Q: What surface does the binder cover on this target, the catalytic subunit of molybdopterin synthase from a Verrucomicrobiota bacterium?

The target sequence is: MERMANSVCEVLLTEACLEAPARDVDLTAGAVVDFWGAVRGLEDGRQIEGIEYEAHRAMAEHQLGLVAEAAVKKFRLEQVIVYHRIGFVGTGEASLFLRVGAEHRAAGFEASQWIVDELKRRVPIWKRPKFKIDNRPVAEAEHRQMHTGLASRRGRRLQLRR

The starting minibinder, of 91 residues, is: SLTELLVALERLIRAIFEGEDKADQIESVADFLVEEGSLEELKSYAEELEEAYEKMSSPEEGFDPSKVSDENRKAIEAAIKKVKEKIKELE

Here is the predicted structure of the unmutated complex.
């Protein structure tokens, strides 16, 4: 897995579970902010097993790098690390790890929020929820009783005439 | 790869017709392809965007053009122009 890194920025797309990197004790940053974006158990009110993250890898890595570098310039950051998972990420697992090193805490918190917002807005990583099987609605609803139709779980089922 | 791009485009187009705001991503894809993309990738993006744009005027089953925002429409138009200009430069 290729990393996009320079002296201040590190960007990684990976299929592996995310782990926080060791802290660099040589940085003079007065504030280090770690943010973990985790996959929730619900999507649009329906239970999910996880999310499949899809991307054109070179394009997504490029855009992640641009956001990280823009953040460094905008907030005068000492460090930005962005790891994003690709592939299936189960509920409760992290899809995003972000570390921001800044001289003071205000810049660290502000930059962390700004980076997450920009990643969601600009970086073409698409997600497809994997819904739990028993909770899927029937594609079309159903019908009534007596008769030889089958009703859907929550809507029309086969209506039996008769 | 081109396969990765085609999958990504299918997802992007679907999201647009589901009403999601994707104008920035439409632009980001165009900008990346102009800078780093192959001629084949540029042509594929232009073709997919042109097809999506036509579906906004002549809807097909499964596509709901009423959900496509003006911002998404403008981004599609701008991306098509940008990508086609690059294609001409390379051809």
């Amino acid at each position: 897995m290729e990393r996009m890194a320079n002296s201040v920025c590190e960007v990684l797309l990976t299929e592996a579970c995310l782990e926080a990197p060791a802290r660099d004790v040589d940085l003079t940053a007065g504030a280090v902010v770690d943010f973990w974006g985790a996959v929730r158990g619900l999507e649009d009110g329906r239970q999910i097993e996880g999310i499949e993250y899809e991307a054109h890898r070179a394009m997504a890595e490029h855009q992640l790098g641009l956001v990280a570098e823009a953040a460094v310039k905008k907030f005068r950051l000492e460090q930005v690390i962005v790891y994003h998972r690709i592939g299936f990420v189960g509920t409760g697992e992290a899809s995003l790890f972000l570390r921001v090193g800044a001289e003071h805490r205000a810049a660290g918190f502000e930059a962390s929020q700004w980076i997450v917002d920009e990643l969601k807005r600009r970086v073409p990583i698409w997600k497809r929820p994997k819904f739990k099987i028993d909770n899927r609605p029937v594609a079309e609803a159903e019908h009534r009783q007596m008769h030889t139709g089958l009703a859907s779980r929550r809507g029309r089922r086969l209506q039996l005439r008769r | 790869s081109l396969t990765e791009l085609l999958v990504a485009l299918e997802r992007l187009i679907r999201a647009i017709f589901e009403g999601e705001d994707k104008a920035d991503q439409i632009e980001s894809v165009a900008d990346f392809l102009v800078e780093e993309g192959s001629l084949e990738e540029l042509k594929s993006y232009a073709e997919e965007l042109e097809e999506a744009y036509e579906k906004m005027s002549s809807p097909e089953e499964g596509f709901d053009p009423s959900k496509v925002s003006d911002e998404n429409r403008k981004a599609i138009e701008a991306a098509i122009k940008k990508v086609k200009e690059k294609i001409k430069e390379l051809e």

A: It covers two neighbouring stretches of the target. One runs from Glu54 through a loop bearing His56 into a helix with Met59, His62 and Gln63. The other runs from a basic helix end, Lys120 to Arg122, through Val123 and Pro124 to a strand bearing Trp126. The binder meets them with its first two helices. All structures and binding effects here are computed predictions, not measurements.

Q: What happens with leucine in place of the binder's Glu41?

A: That is predicted to be harmful. Glu41, in the third helix, only grazes the target's His56, and the mutant yields no reliable pose, so contacts cannot explain the loss. The starting design remains the incumbent, the best so far.

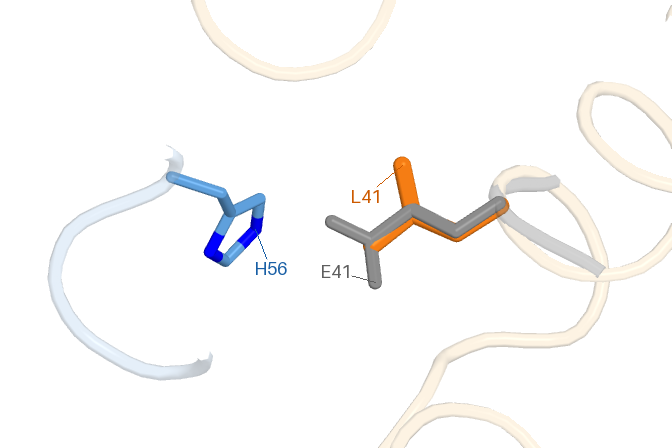
Leucine in place of Glu41 near His56, overlaid on the earlier pose, with the old side chain gray, the new one orange and the target blue. In every panel, a dashed line is a polar contact in that particular model; the text goes by what most predictions agree on, which may be fewer bonds.

Q: And valine in place of Ser28, in the binder's second helix?

A: The prediction is helpful, and this mutant becomes the incumbent. Serine hydrogen-bonds to the backbone of the target's Arg122, whereas valine nestles against Gln63, Arg122 and Pro124. Nonpolar contact with both stretches seems to outweigh that bond and another lost between the binder's Gln25 and the target's Val123.

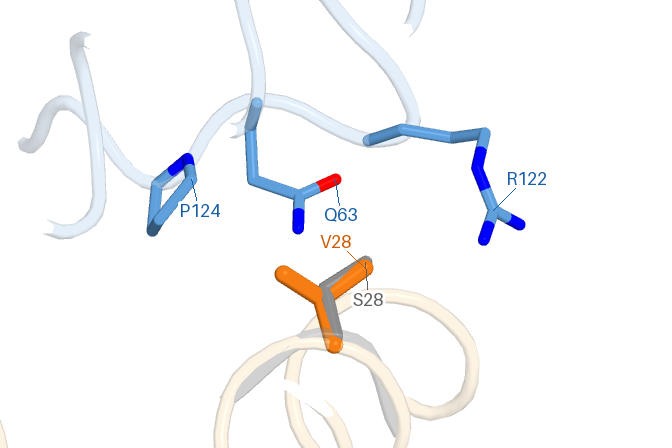
Valine in place of Ser28, with the target's Gln63, Arg122 and Pro124.

Q: What about lysine in place of Gln25, one turn earlier?

A: It comes out harmless, with no gain, so glutamine stays. Both touch the target's Pro124. Lysine trades a hydrogen bond to Trp126 for one to the Lys120 backbone and lies along Arg121, apparently an even exchange.

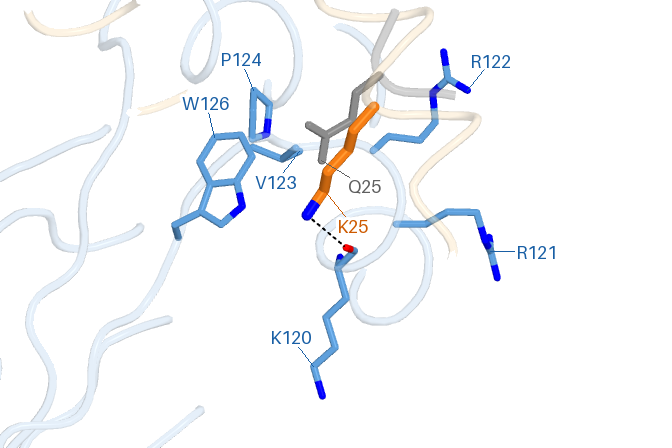
Lysine in place of Gln25, with the target's Lys120 to Pro124 and Trp126.

Q: How does alanine fare in place of Leu5, in the first helix?

A: The substitution is predicted to be harmful and is dropped. Leucine rests against the target's His56, while alanine makes no lasting contact. The pose shifts, and the binder's Phe32 leaves Ala58 and His62. A methyl group is probably too small here.

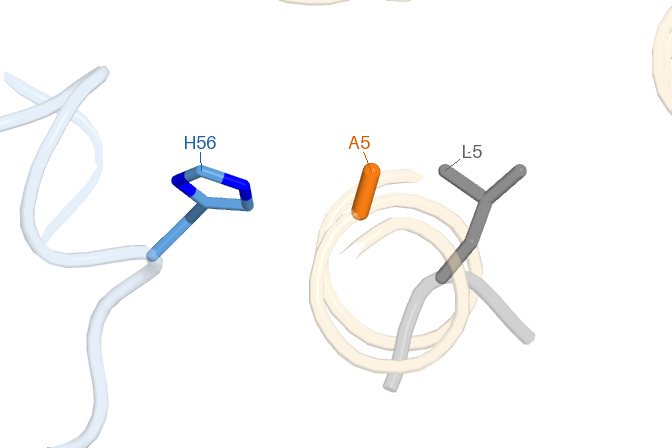
Alanine in place of Leu5 near the target's His56, with the old binder overlaid on the new pose.

Q: And phenylalanine in place of Leu5?

A: Predicted binding is about unchanged, so leucine stays. The ring keeps the target's His56 and reaches Met59, while the binder's Glu4 loses His56. Extra bulk fits but brings no net benefit.

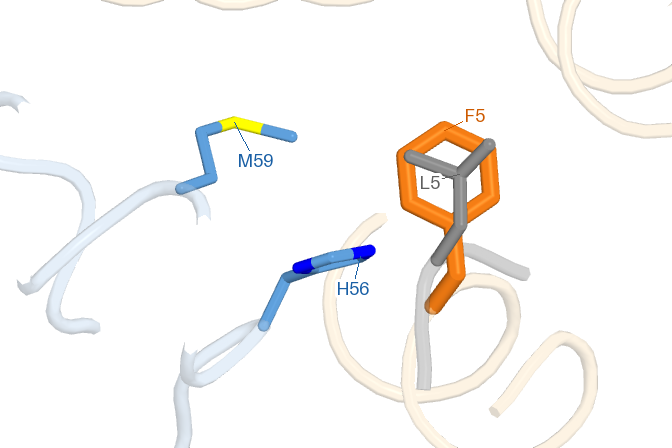
Phenylalanine in place of Leu5, with the target's His56 and Met59.

Q: What does serine do in place of Ala8?

A: It is predicted to be harmless, and the incumbent stands. Alanine, in the first helix, sits against the target's Trp126; serine only brushes that ring, Ala55 and His56. The binder's Lys22 picks up Trp126, perhaps offsetting contacts lost by its Gln25 and Val28.

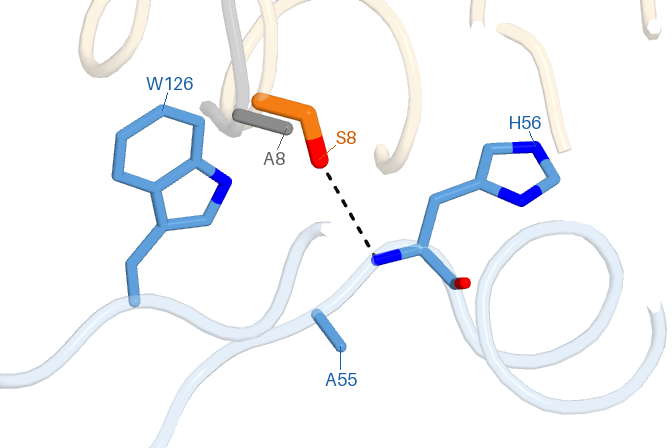
Serine in place of Ala8, with the target's Ala55, His56 and Trp126.

Q: What about threonine in place of Glu41?

A: The predicted effect is neutral, and Glu41 stays. Threonine has no persistent target contact, and the pose shifts. The glutamate's charge thus seems dispensable, though why threonine is tolerated and leucine is not remains unclear. Phe32 again leaves the target's Ala58 and His62, so that loss alone is unlikely to explain the cost of alanine at position 5.

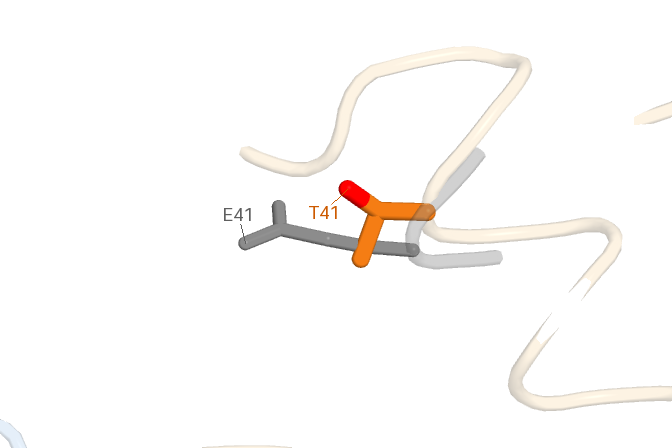
Threonine in place of Glu41, with the old binder overlaid on the new pose and no target residue close enough to draw.

Q: And glutamine in place of Asn72, in the fourth helix?

A: Harmless, by prediction, and not kept. Neither amide holds a contact with the target, although the pose moves and the binder's Arg11 draws away from the target's Arg128.

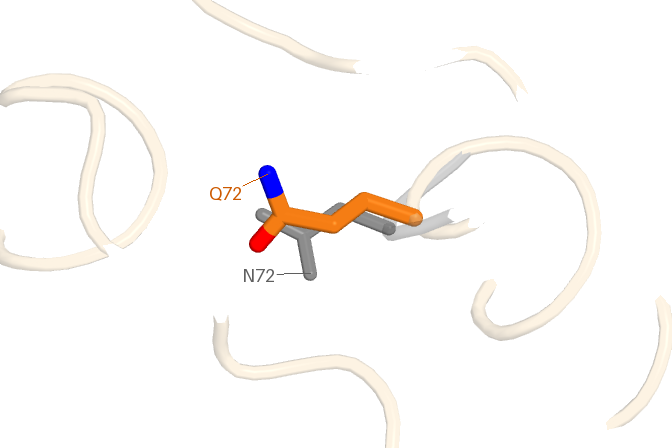
Glutamine in place of Asn72, with the old binder overlaid on the new pose and no target residue close enough to draw.

Q: How does isoleucine do in place of Leu5?

A: It is predicted to make little difference, so leucine remains. Isoleucine still meets the target's His56 despite a shifted pose. Taken with alanine and phenylalanine, this suggests that the position needs nonpolar bulk more than a particular shape.

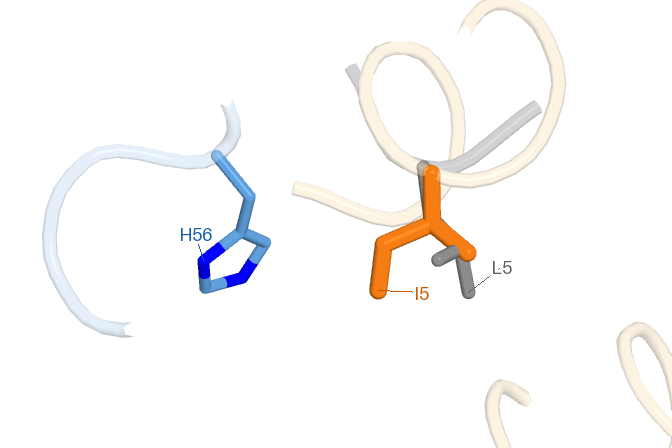
Isoleucine in place of Leu5 beside the target's His56, with the old binder overlaid on the new pose.

Q: What about glutamine in place of its neighbour, Glu4?

A: The mutant is predicted to be level with the incumbent, which stays. Glutamate leans on the target's His56, while glutamine only skims Ala55, His56 and Arg57. The negative charge appears to matter little, even with an arginine nearby.

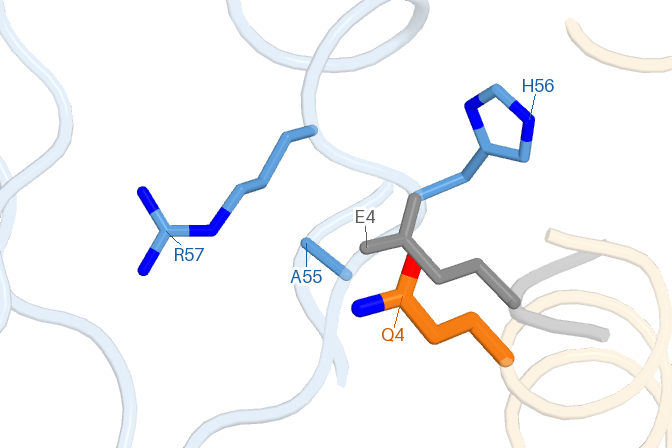
Glutamine in place of Glu4, with the target's Ala55, His56 and Arg57.

Q: And glutamine in place of Ala8?

A: This one is predicted to be helpful and is carried forward. Alanine touches only the target's Trp126; glutamine also lies against Ala55 and His56, and hydrogen-bonds to Trp126 and the Glu54 backbone. Its amide probably reaches partners that serine is too short to engage. The pose shifts too: the binder's Ala15 gains Trp126 and its Asp24 forms a salt bridge with Arg122, while Gln25 loses its bond to Trp126.

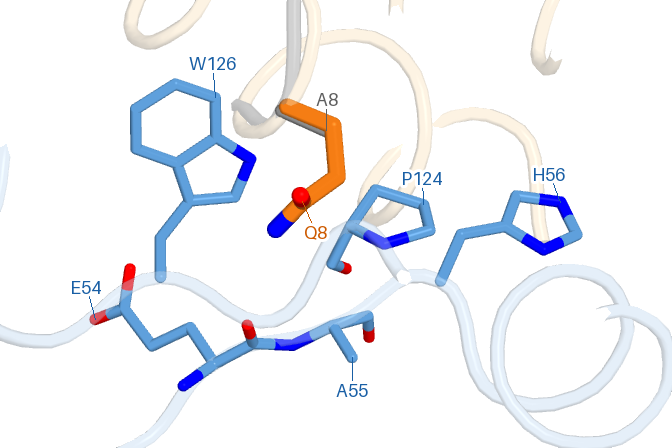
Glutamine in place of Ala8, with the target's Glu54, Ala55, His56, Pro124 and Trp126 and the old binder overlaid on the new pose.

Q: What does phenylalanine do in place of Glu36, further along the second helix?

A: The predictions call it helpful, giving a new incumbent. Glutamate has no stable partner, but phenylalanine settles against the target's His62, plausibly extending the interface through ring-to-ring contact. The pose also adjusts, and a new salt bridge from the binder's Glu27 to the target's Arg122 may contribute.

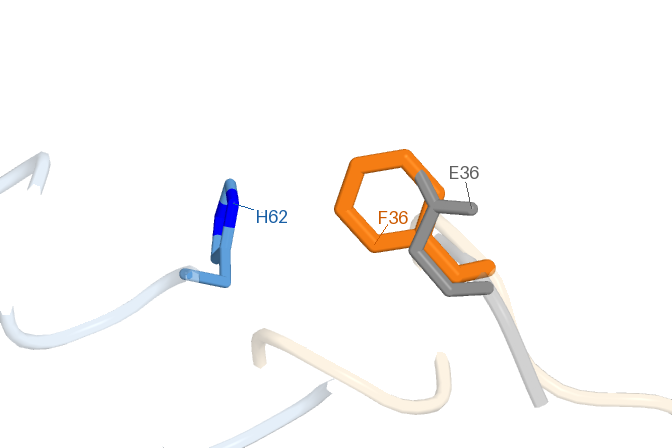
Phenylalanine in place of Glu36, with the target's His62.

Q: What if alanine now goes back in place of Gln8?

A: The reversal is predicted to be harmful, so glutamine stays. Alanine touches the target's Trp126 but gives up the hydrogen bond to it, along with Ala55 and His56. The binder's Ala15 and Lys22 also lose Trp126, and Glu27 loses its salt bridge, suggesting that Gln8 helps seat the wider interface.

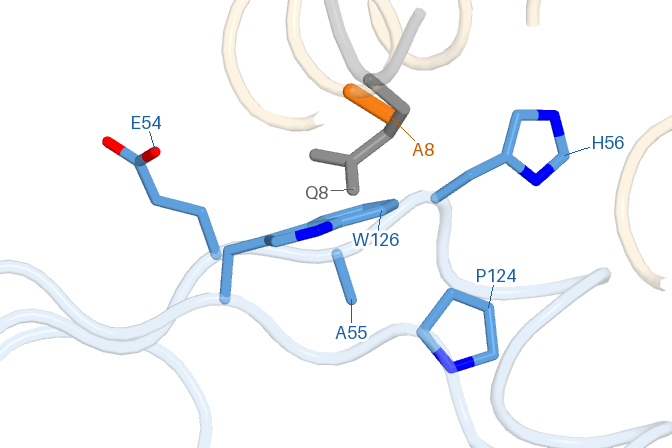
Alanine in place of Gln8, with the target's Glu54, Ala55, His56, Pro124 and Trp126.

Q: And serine in place of Ala15?

A: It should be harmless, according to the prediction, and alanine is retained. Either small side chain, late in the first helix, touches the target's Trp126, and the hydroxyl adds no bond to the target.

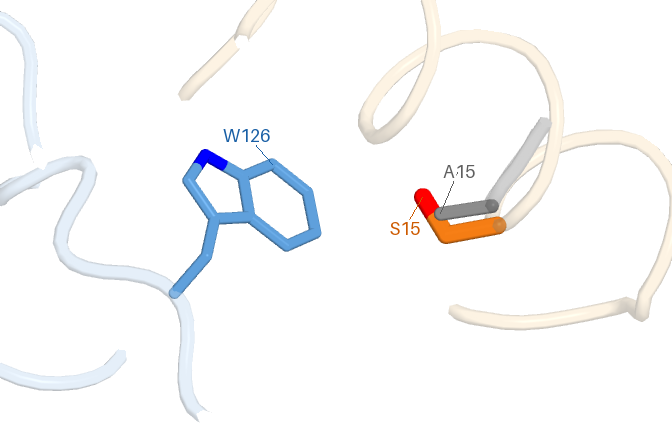
Serine in place of Ala15, with the target's Trp126.

Q: How does tyrosine fare in place of Glu4?

A: A harmful result is predicted, and Glu4 stays. Tyrosine keeps the target's His56 and adds Ala55, including a backbone hydrogen bond, but the binder's Gln8 loses both residues. The large ring may displace a more useful neighbour, which the smaller glutamine at position 4 would be less likely to do.

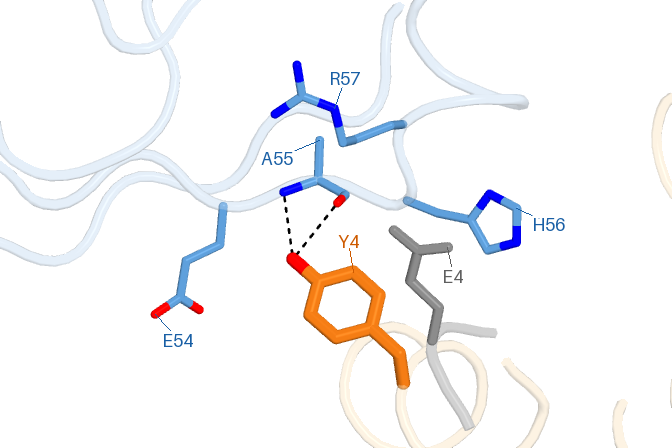
Tyrosine in place of Glu4, with the target's Glu54, Ala55, His56 and Arg57.

Q: What about alanine in place of Val28?

A: That is predicted to be very harmful, and valine stays. Alanine retains the target's Gln63 but loses Arg122 and Pro124. The binder's Glu27 salt bridge goes too, as does the Gln8 contact with His56. As with serine, a smaller side chain probably leaves this space underfilled.

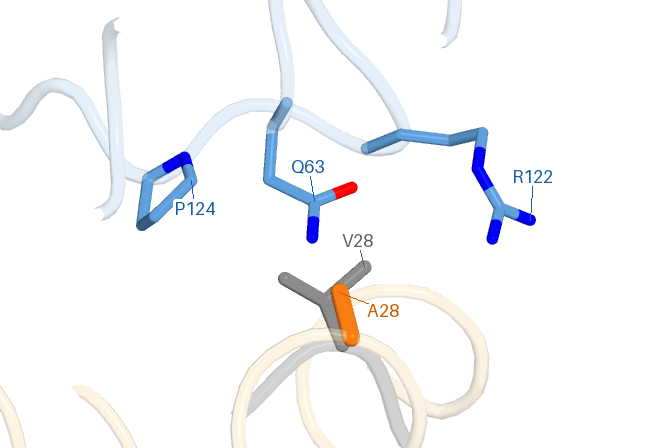
Alanine in place of Val28, with the target's Gln63, Arg122 and Pro124.

Q: And phenylalanine in place of Gln25?

A: It is predicted to be helpful and is kept. Glutamine touches the target's Pro124 and hydrogen-bonds to the Val123 backbone; phenylalanine spreads across Arg121, Arg122, Val123, Pro124 and Trp126. A broad ring seems to suit the proline, tryptophan and arginine stems better than glutamine or lysine does.

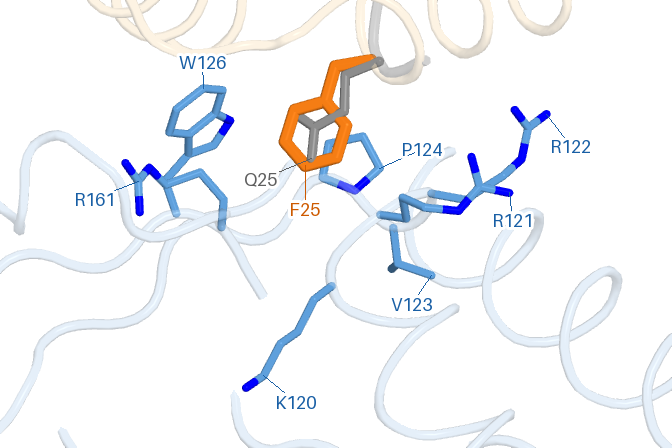
Phenylalanine in place of Gln25, with the target's Lys120 to Pro124 and Trp126 and the old binder overlaid on the new pose.

Q: Which design is best overall?

A: That last mutant, carrying Gln8, Phe25, Val28 and Phe36. It is predicted to bind far better than the start, with a confidently modelled interface.

Its sequence is: SLTELLVQLERLIRAIFEGEDKADFIEVVADFLVEFGSLEELKSYAEELEEAYEKMSSPEEGFDPSKVSDENRKAIEAAIKKVKEKIKELE

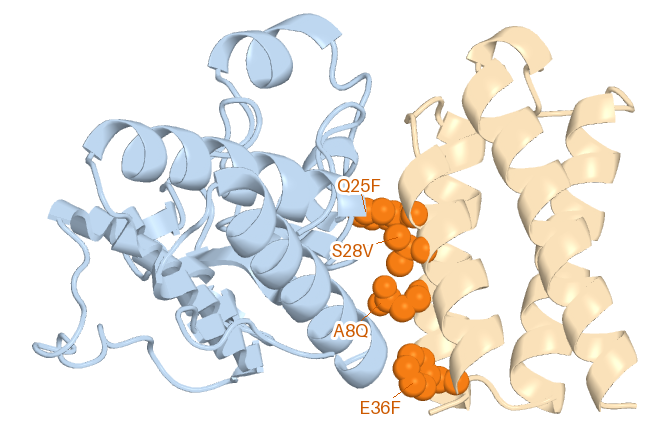
The final complex, with the target pale blue, the binder pale orange and the side chains that differ from the start as orange spheres.

Q: What does this target want from a binder?

A: The predictions favor a nonpolar face on the binder's second helix: valine at 28 between the target's two stretches, and aromatic rings at 25 over Pro124 and at 36 against His62. On the first helix, they favor nonpolar bulk at 5 and a glutamine at 8 that hydrogen-bonds to Trp126.

Other binder contacts are modelled but untested by substitution. Val29 and Phe32 cover the target's Met59, Leu12 meets Trp126, Arg11 pairs with Glu54, and Asp24 and Glu27 face the Arg121–Arg122 patch.

The predictions disfavor shrinking positions 5, 8 or especially 28 to alanine, leucine at 41, and tyrosine at 4, where new contacts come at a neighbour's expense.